# Reshaping an Antibody Fv Against a DUF2513 Protein

Our target is a DUF2513 domain-containing protein from Pseudomonadaceae: MTANNIERFDVLVGRVFAELYQFFPVPIDLEAWEYRDMFNGVPMQDGWMAKEDSAFFQSTVLWLGSAGYIEYGSSINNGDVQNCVLTAKGLEVLKALPASLQSGPSLGEQLVDASKGGAKEVIRGVANEALSLGARILSSHLGLPS

Our starting binder is this antibody Fv: VH: QVQLQESGPGLVKPSETLSLTCTVSGFSVTNKMIHWVRQAPGKGLEWLGVIDTKGYGLYNTPFTSRLTISVDTSKNQFSLKLSSVTAADTAVYYCARIRRSSPSHWGQGTLVTVSS VL: EIVLTQSPDFQSVTPKEKVTITCRASQSYDISIHWYQQKPDQSPKLLIKHTDKLASGIPSRFSGSGSGTDFTLTINSLEAEDAATYYCQQIYSPPPTFGQGTKLEIK

Here is the predicted structure of the unmutated complex.
Amino acid sequence: MTANNIERFDVLVGRVFAELYQFFPVPIDLEAWEYRDMFNGVPMQDGWMAKEDSAFFQSTVLWLGSAGYIEYGSSINNGDVQNCVLTAKGLEVLKALPASLQSGPSLGEQLVDASKGGAKEVIRGVANEALSLGARILSSHLGLPS
Amino acid sequence: QVQLQESGPGLVKPSETLSLTCTVSGFSVTNKMIHWVRQAPGKGLEWLGVIDTKGYGLYNTPFTSRLTISVDTSKNQFSLKLSSVTAADTAVYYCARIRRSSPSHWGQGTLVTVSS
Amino acid sequence: EIVLTQSPDFQSVTPKEKVTITCRASQSYDISIHWYQQKPDQSPKLLIKHTDKLASGIPSRFSGSGSGTDFTLTINSLEAEDAATYYCQQIYSPPPTFGQGTKLEIK
């Protein structure tokens, strides 16, 4: 696993969160080719996106499901994931204020704004904060050491 | 909500370049895909191309030598240029946000007639 | 390129009847089909997504089915407002392609 996989994962999470937050509570489909700007692979003859790139995108989305942030319907061989919507945990995390602030935009609001401008470093930072908060929520509910 | 609006000249002379603009409201065009589709009078829908999220044009094979699609994110606009037009290029031209599974939005279309 | 061939090209039908329109793909991939309705001087309107999923706001008399190379749009109890041209579309394999269209008229 290369060092930039985690960076790409974090930015993808942030962009996916932004999209789902903006449409909540309406389920939407996440289409891998809409995230093609995140990757450098050469598309195969039969596709718009390299297979390894669409697989990485889909794996990111399915992981968010397994980690309890989203619900989804079906995964499609082209990398798409159908009927995605935030769970209660996902929504709670994205409605939270930044740890360093008492007021201002929530993490979800920040991700929506940063995604409009394509500010990858901001997206990554906010996504990382959101995932950290989600992990602490699970730990707290189960009484596990943090 | 999301709206797409095509604009451009309704009449173009043979051998000249057809130029159209798609103005988008309700979402930022940054890293978004917008498709161009046309329909000759009394005929079916023909996909022309799209600008992808990396900013490259992907064109239907018959049009690769004549078609350029571009984006101006500061104006929230997409553009289409089709060179060396003939009467066969007379059609209604649509810009559309075509999604495989999410809500899709089409412009109202603009008729372009190629005539001397 | 995947060619979509619709059948029939034209059909004149009586209100309340069941109508079936078919779309055949030239290649059998893991594709799904969208169905659009287009009335004169209007933009295409999405009816069915992913072969069998009804689009938002579309009446339940419309349904889609199929797999492999053969896909079907069904209108179970045709209403006068359903007179239109219907197109199938695939966007799975570039370039995106449309069927040639099926025009329905009401007797």

The site is largely acidic, with target residues D29, E31, E34, D37 and D80 lying alongside R36 and two tryptophans, W33 and W48. At the outset, the heavy chain (HC) meets the acids through its CDR loops, while the light chain (LC) rests CDR-L3 against the tryptophans.

Binder residues carry an HC or LC label, and unlabelled residues belong to the target. Numbering runs sequentially along each chain and follows no antibody scheme. All the structures and binding effects here are computed, not measured.

## Step 1: HC T53S/K54F

We begin in CDR-H2 with HC T53S/K54F, and predicted binding is about the same. HC position 53 has no stable contact with either side chain. HC K54 lies against D37 and hydrogen-bonds to N40 and the F39 backbone, whereas the phenylalanine keeps only the D37 contact. Elsewhere, HC M33 reaches M44 and HC R99 pairs with E34, which may compensate. The starting sequence remains our working design.

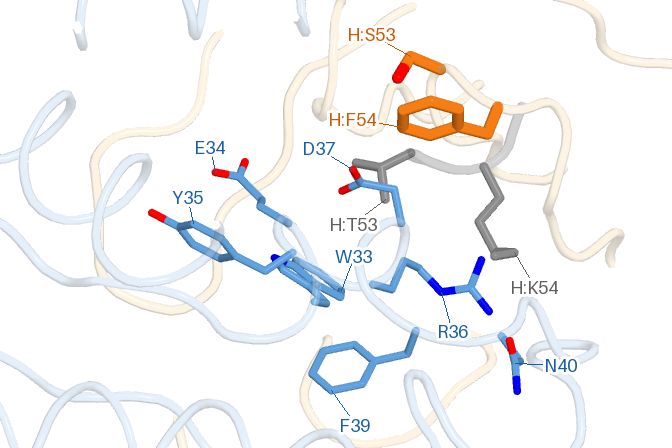
HC T53S/K54F near target D37, F39 and N40, with old side chains in gray, new ones in orange and target residues in blue. Throughout, dashed lines are the polar contacts of just the one model drawn; the description keeps to bonds found in a majority of the models.

## Step 2: HC M33H

In CDR-H1, HC M33H ranks level with the working design. Like the methionine, the histidine sits against W33, and it also touches and hydrogen-bonds to E34. But the pose shifts, and other contacts are traded: HC S101, for example, loses its hydrogen bond to D29 and gains one to E31. With no net benefit, we keep the methionine.

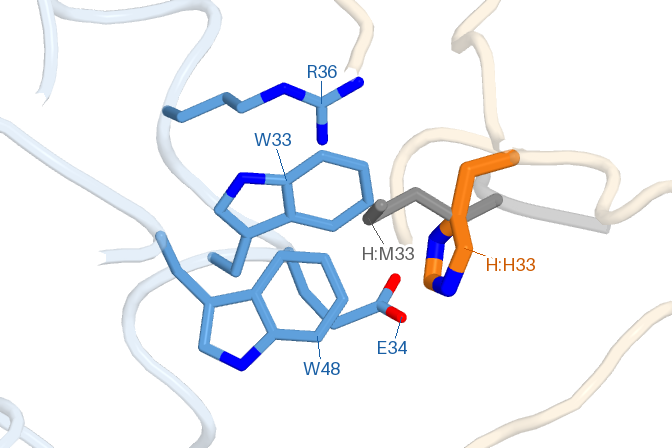
HC M33H with target W33, E34, R36 and W48.

## Step 3: HC R99D

Now we reverse a charge in CDR-H3 with HC R99D, and the predicted effect is negative. The arginine forms a salt bridge with E31. The mutant yields no reliable pose, so repulsion between the aspartate and this acidic patch is only an inference. The arginine stays.

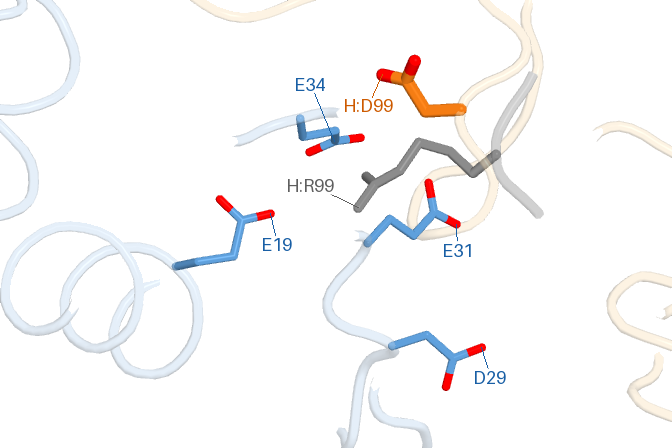
HC R99D and target E19, D29, E31 and E34.

## Step 4: HC R97H

In the same loop, HC R97H ranks worse. The original arginine pairs with E34, and a shorter, mostly uncharged histidine is probably a poor substitute. We cannot check its contacts, because the mutant's placement is uncertain. We set it aside.

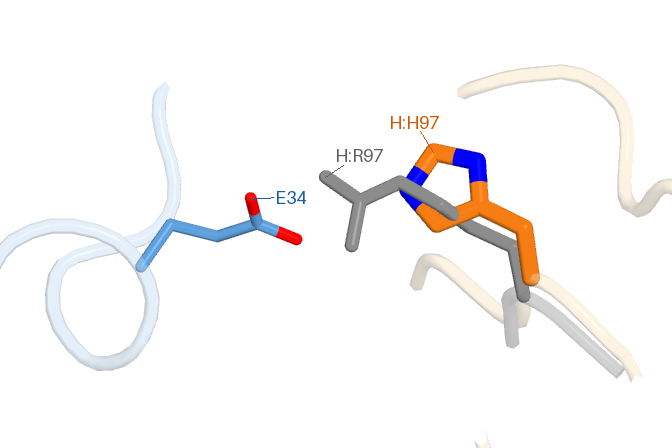
HC R97H shown with target E34.

## Step 5: HC R97S

With HC R97S, the modelled interaction gets weaker. The serine makes no lasting contact, and although HC R99 takes over the pairing with E34, hydrogen bonds from HC K54 to F39 and HC S101 to D29 disappear. Both substitutions suggest that this position needs arginine's reach and charge, so we retain it.

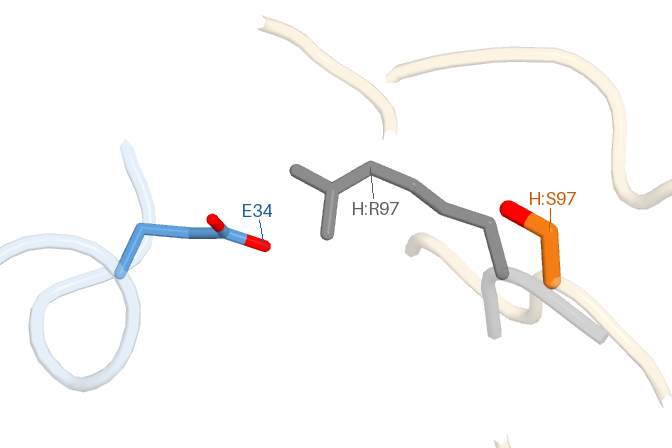
HC R97S shown with target E34.

## Step 6: LC Y29H/S93R

Turning to the light chain, LC Y29H/S93R leaves the prediction essentially unchanged. LC position 29, in CDR-L1, has no persistent contact before or after. In CDR-L3, LC S93 only grazes D46 and W48, and the arginine only grazes W48. Both positions look peripheral, and neither mutation is kept.

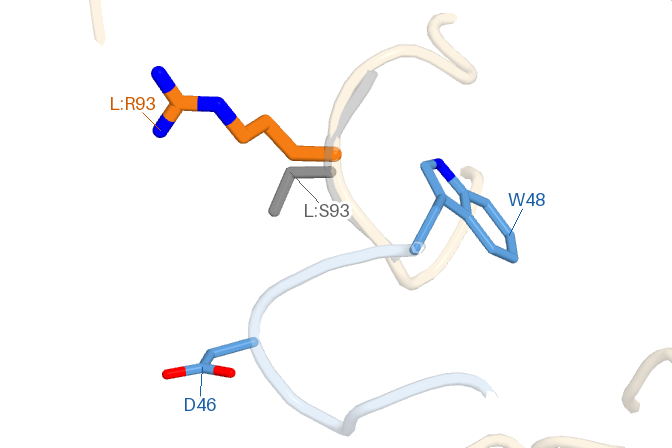
LC S93R with target D46 and W48.

## Step 7: LC P94M

One residue along, LC P94M comes out behind in the prediction. The proline nestles against G47 and W48, while the mutant gives no trustworthy pose to compare. Proline's ring restricts the backbone, so a flexible methionine may cost the loop both shape and fit. We keep the proline.

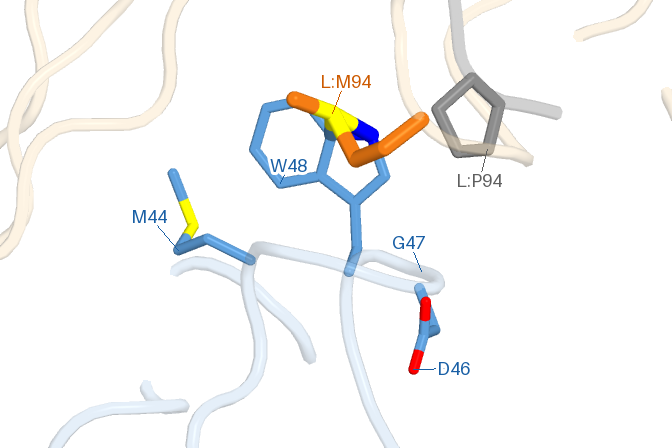
LC P94M and target M44, D46, G47 and W48.

## Step 8: HC T53K/R99H

For HC T53K/R99H, predicted binding is weaker. HC position 53 still finds no steady partner. The histidine stays against E31, with a hydrogen bond replacing the salt bridge. The pose also shifts: HC Y56 meets D37, but the losses include the salt bridge from HC R97 to E34. That disruption may explain the result, though we cannot blame either mutation alone. We drop both.

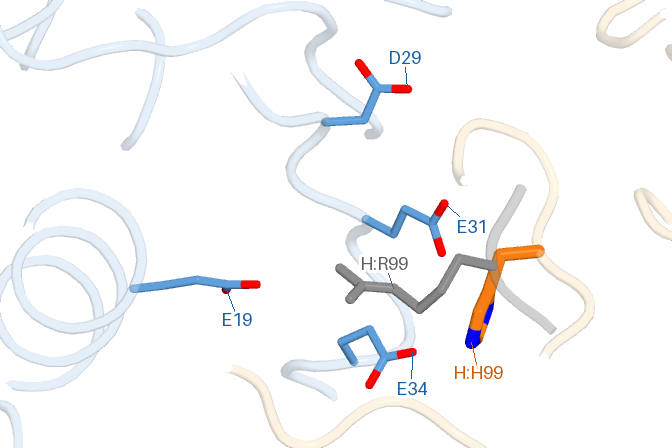
HC R99H with target E19, D29, E31 and E34.

## Step 9: HC R99N

HC R99N ranks about the same as the working design. The asparagine gives up the E31 salt bridge and merely brushes E31, W33 and E34. So that bridge seems dispensable here, and since asparagine and aspartate are similar in size, negative charge is the likely problem in step 3. The working design is unchanged.

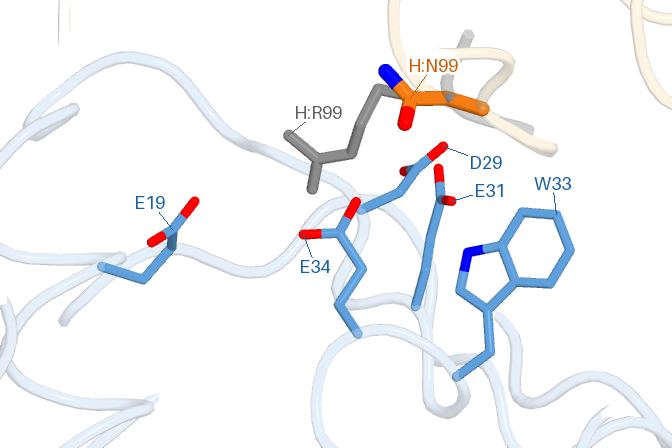
HC R99N with target D29, E31, W33 and E34.

## Step 10: HC S102G

Next, HC S102G removes a side chain from CDR-H3, and the modelled interaction gets stronger. The serine hydrogen-bonds to the D29 backbone, whereas the glycine uses its own backbone to bond to E31. HC R99 also gains a salt bridge with E34. Glycine's small size and conformational freedom may let the loop settle against these acids. This becomes the working design.

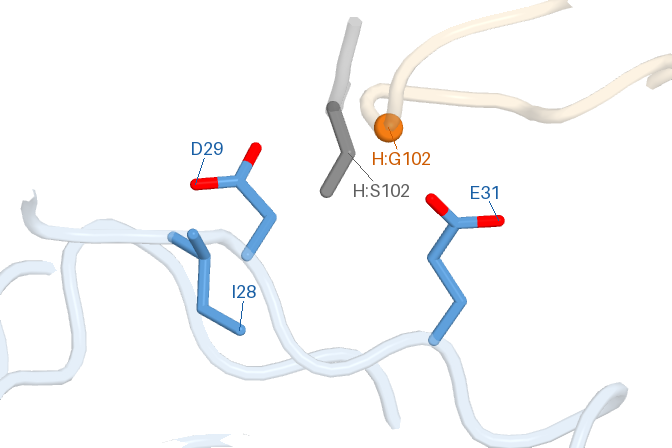
HC S102G beside target I28, D29 and E31.

## Step 11: HC R100Y

On that new background, the predicted effect of HC R100Y is neutral. The arginine pairs with D80 and bonds through its backbone to E31, while the tyrosine leans on I76 and N78 instead. Next door, HC S101 exchanges its bonds to D29 and E31 for one to D80. New packing seems to offset lost polar contacts, and we stay with arginine.

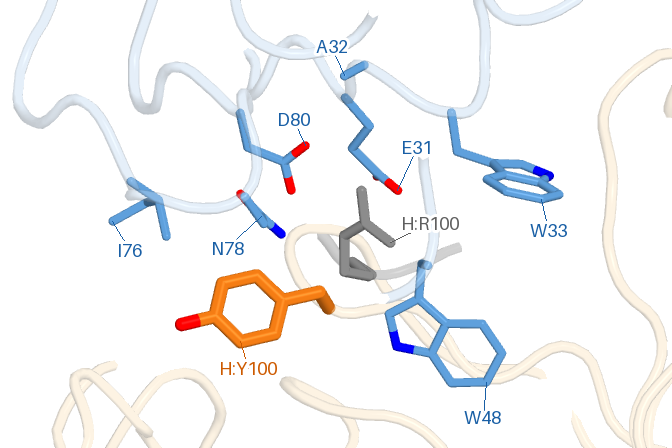
HC R100Y with target E31, W33, I76, N78 and D80.

## Step 12: HC K54R/R99Y

The pair HC K54R/R99Y ranks far worse. HC R54 still lies against D37 and bonds to its backbone instead of F39's, but it brings positive charge close to R36. HC Y99 hardly reaches E31, losing the salt bridges to both E31 and E34. Charge repulsion and a bulky ring ill suited to the acidic patch may both contribute, but this step cannot separate them. Neither is carried forward.

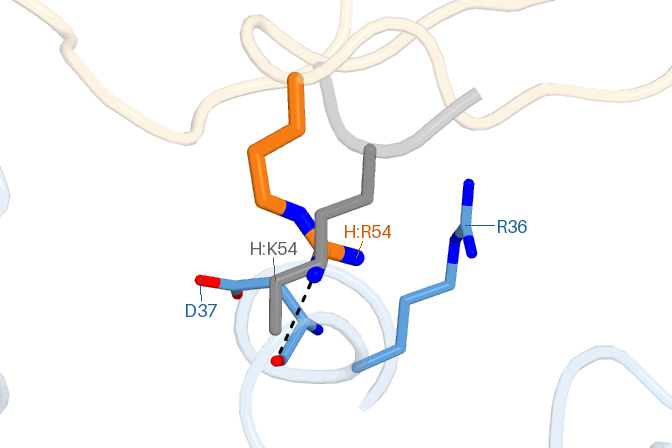
HC K54R near target R36 and D37, with the old binder superimposed on the new pose.

## Step 13: HC T30L

Back in CDR-H1, HC T30L makes little difference to predicted binding. The threonine has no consistent contact, and the leucine only skims D37. Its added hydrophobic surface apparently finds little to cover, so the threonine remains.

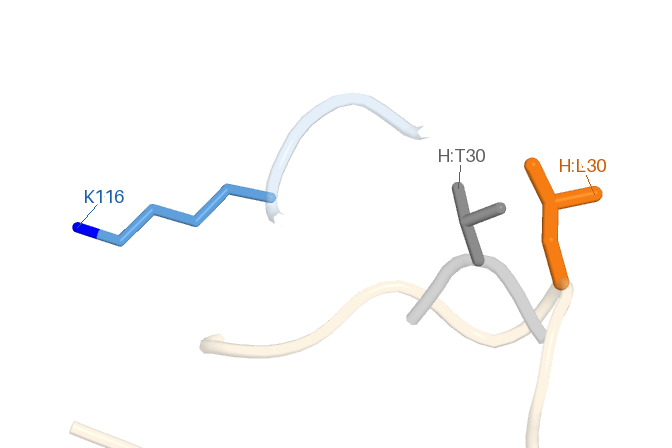
HC T30L shown with target K116.

## Step 14: HC K54F/Y56N

In CDR-H2, HC K54F/Y56N comes out ahead in the prediction. The lysine touches D37 and bonds to the F39 backbone, whereas the phenylalanine packs against R15, D37 and G118. A flat ring can lie well along an arginine or an exposed glycine backbone. HC Y56 rests on V42 and P43, but the asparagine only brushes D37. Meanwhile, HC K32 gains a salt bridge with E19, and HC D52 loses its own with R36.

Recall that HC K54F brings no gain in step 1, with a different companion and background. The smaller HC N56 may help the ring reach this new patch, but the credit belongs to the pair. We keep both.

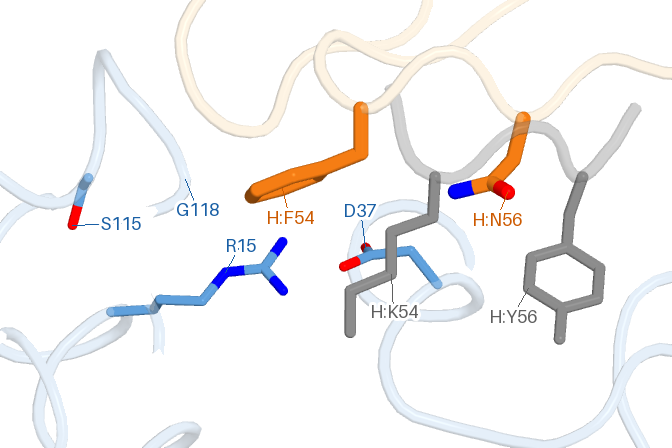
HC K54F/Y56N near target R15, D37, S115 and G118, with the old binder superimposed on the new pose.

## What this target wants

The best design carries HC K54F/Y56N/S102G and ranks far better than the start, with moderate confidence in its predicted interface.

Here is its sequence: VH: QVQLQESGPGLVKPSETLSLTCTVSGFSVTNKMIHWVRQAPGKGLEWLGVIDTFGNGLYNTPFTSRLTISVDTSKNQFSLKLSSVTAADTAVYYCARIRRSGPSHWGQGTLVTVSS VL: EIVLTQSPDFQSVTPKEKVTITCRASQSYDISIHWYQQKPDQSPKLLIKHTDKLASGIPSRFSGSGSGTDFTLTINSLEAEDAATYYCQQIYSPPPTFGQGTKLEIK

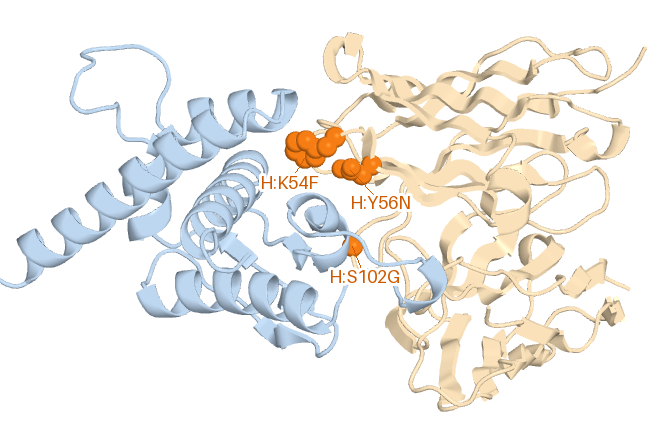
The whole final complex, with the target in pale blue, the binder in pale orange and the changes at HC K54F/Y56N/S102G as orange spheres.

The predictions favor a CDR-H3 that complements the acidic patch: arginine at HC 97 for E34, HC S101 for hydrogen bonds to D29 and E31, and glycine at HC 102 for a backbone bond to E31. Arginine also suits HC 99 and HC 100, although asparagine and tyrosine, respectively, are tolerated.

Around that polar core, they favor nonpolar packing, with HC M33 and LC I91 on W33, and LC P94 and LC P96 on W48. In CDR-H2, the preferred combination is an aromatic HC F54 with a small, polar HC N56.

They argue against replacing HC R97, putting an acid at HC 99, or exchanging LC P94 for methionine. Histidine or tyrosine at HC 99 and arginine at HC 54 near R36 also deserve caution, though that evidence comes only from paired mutations.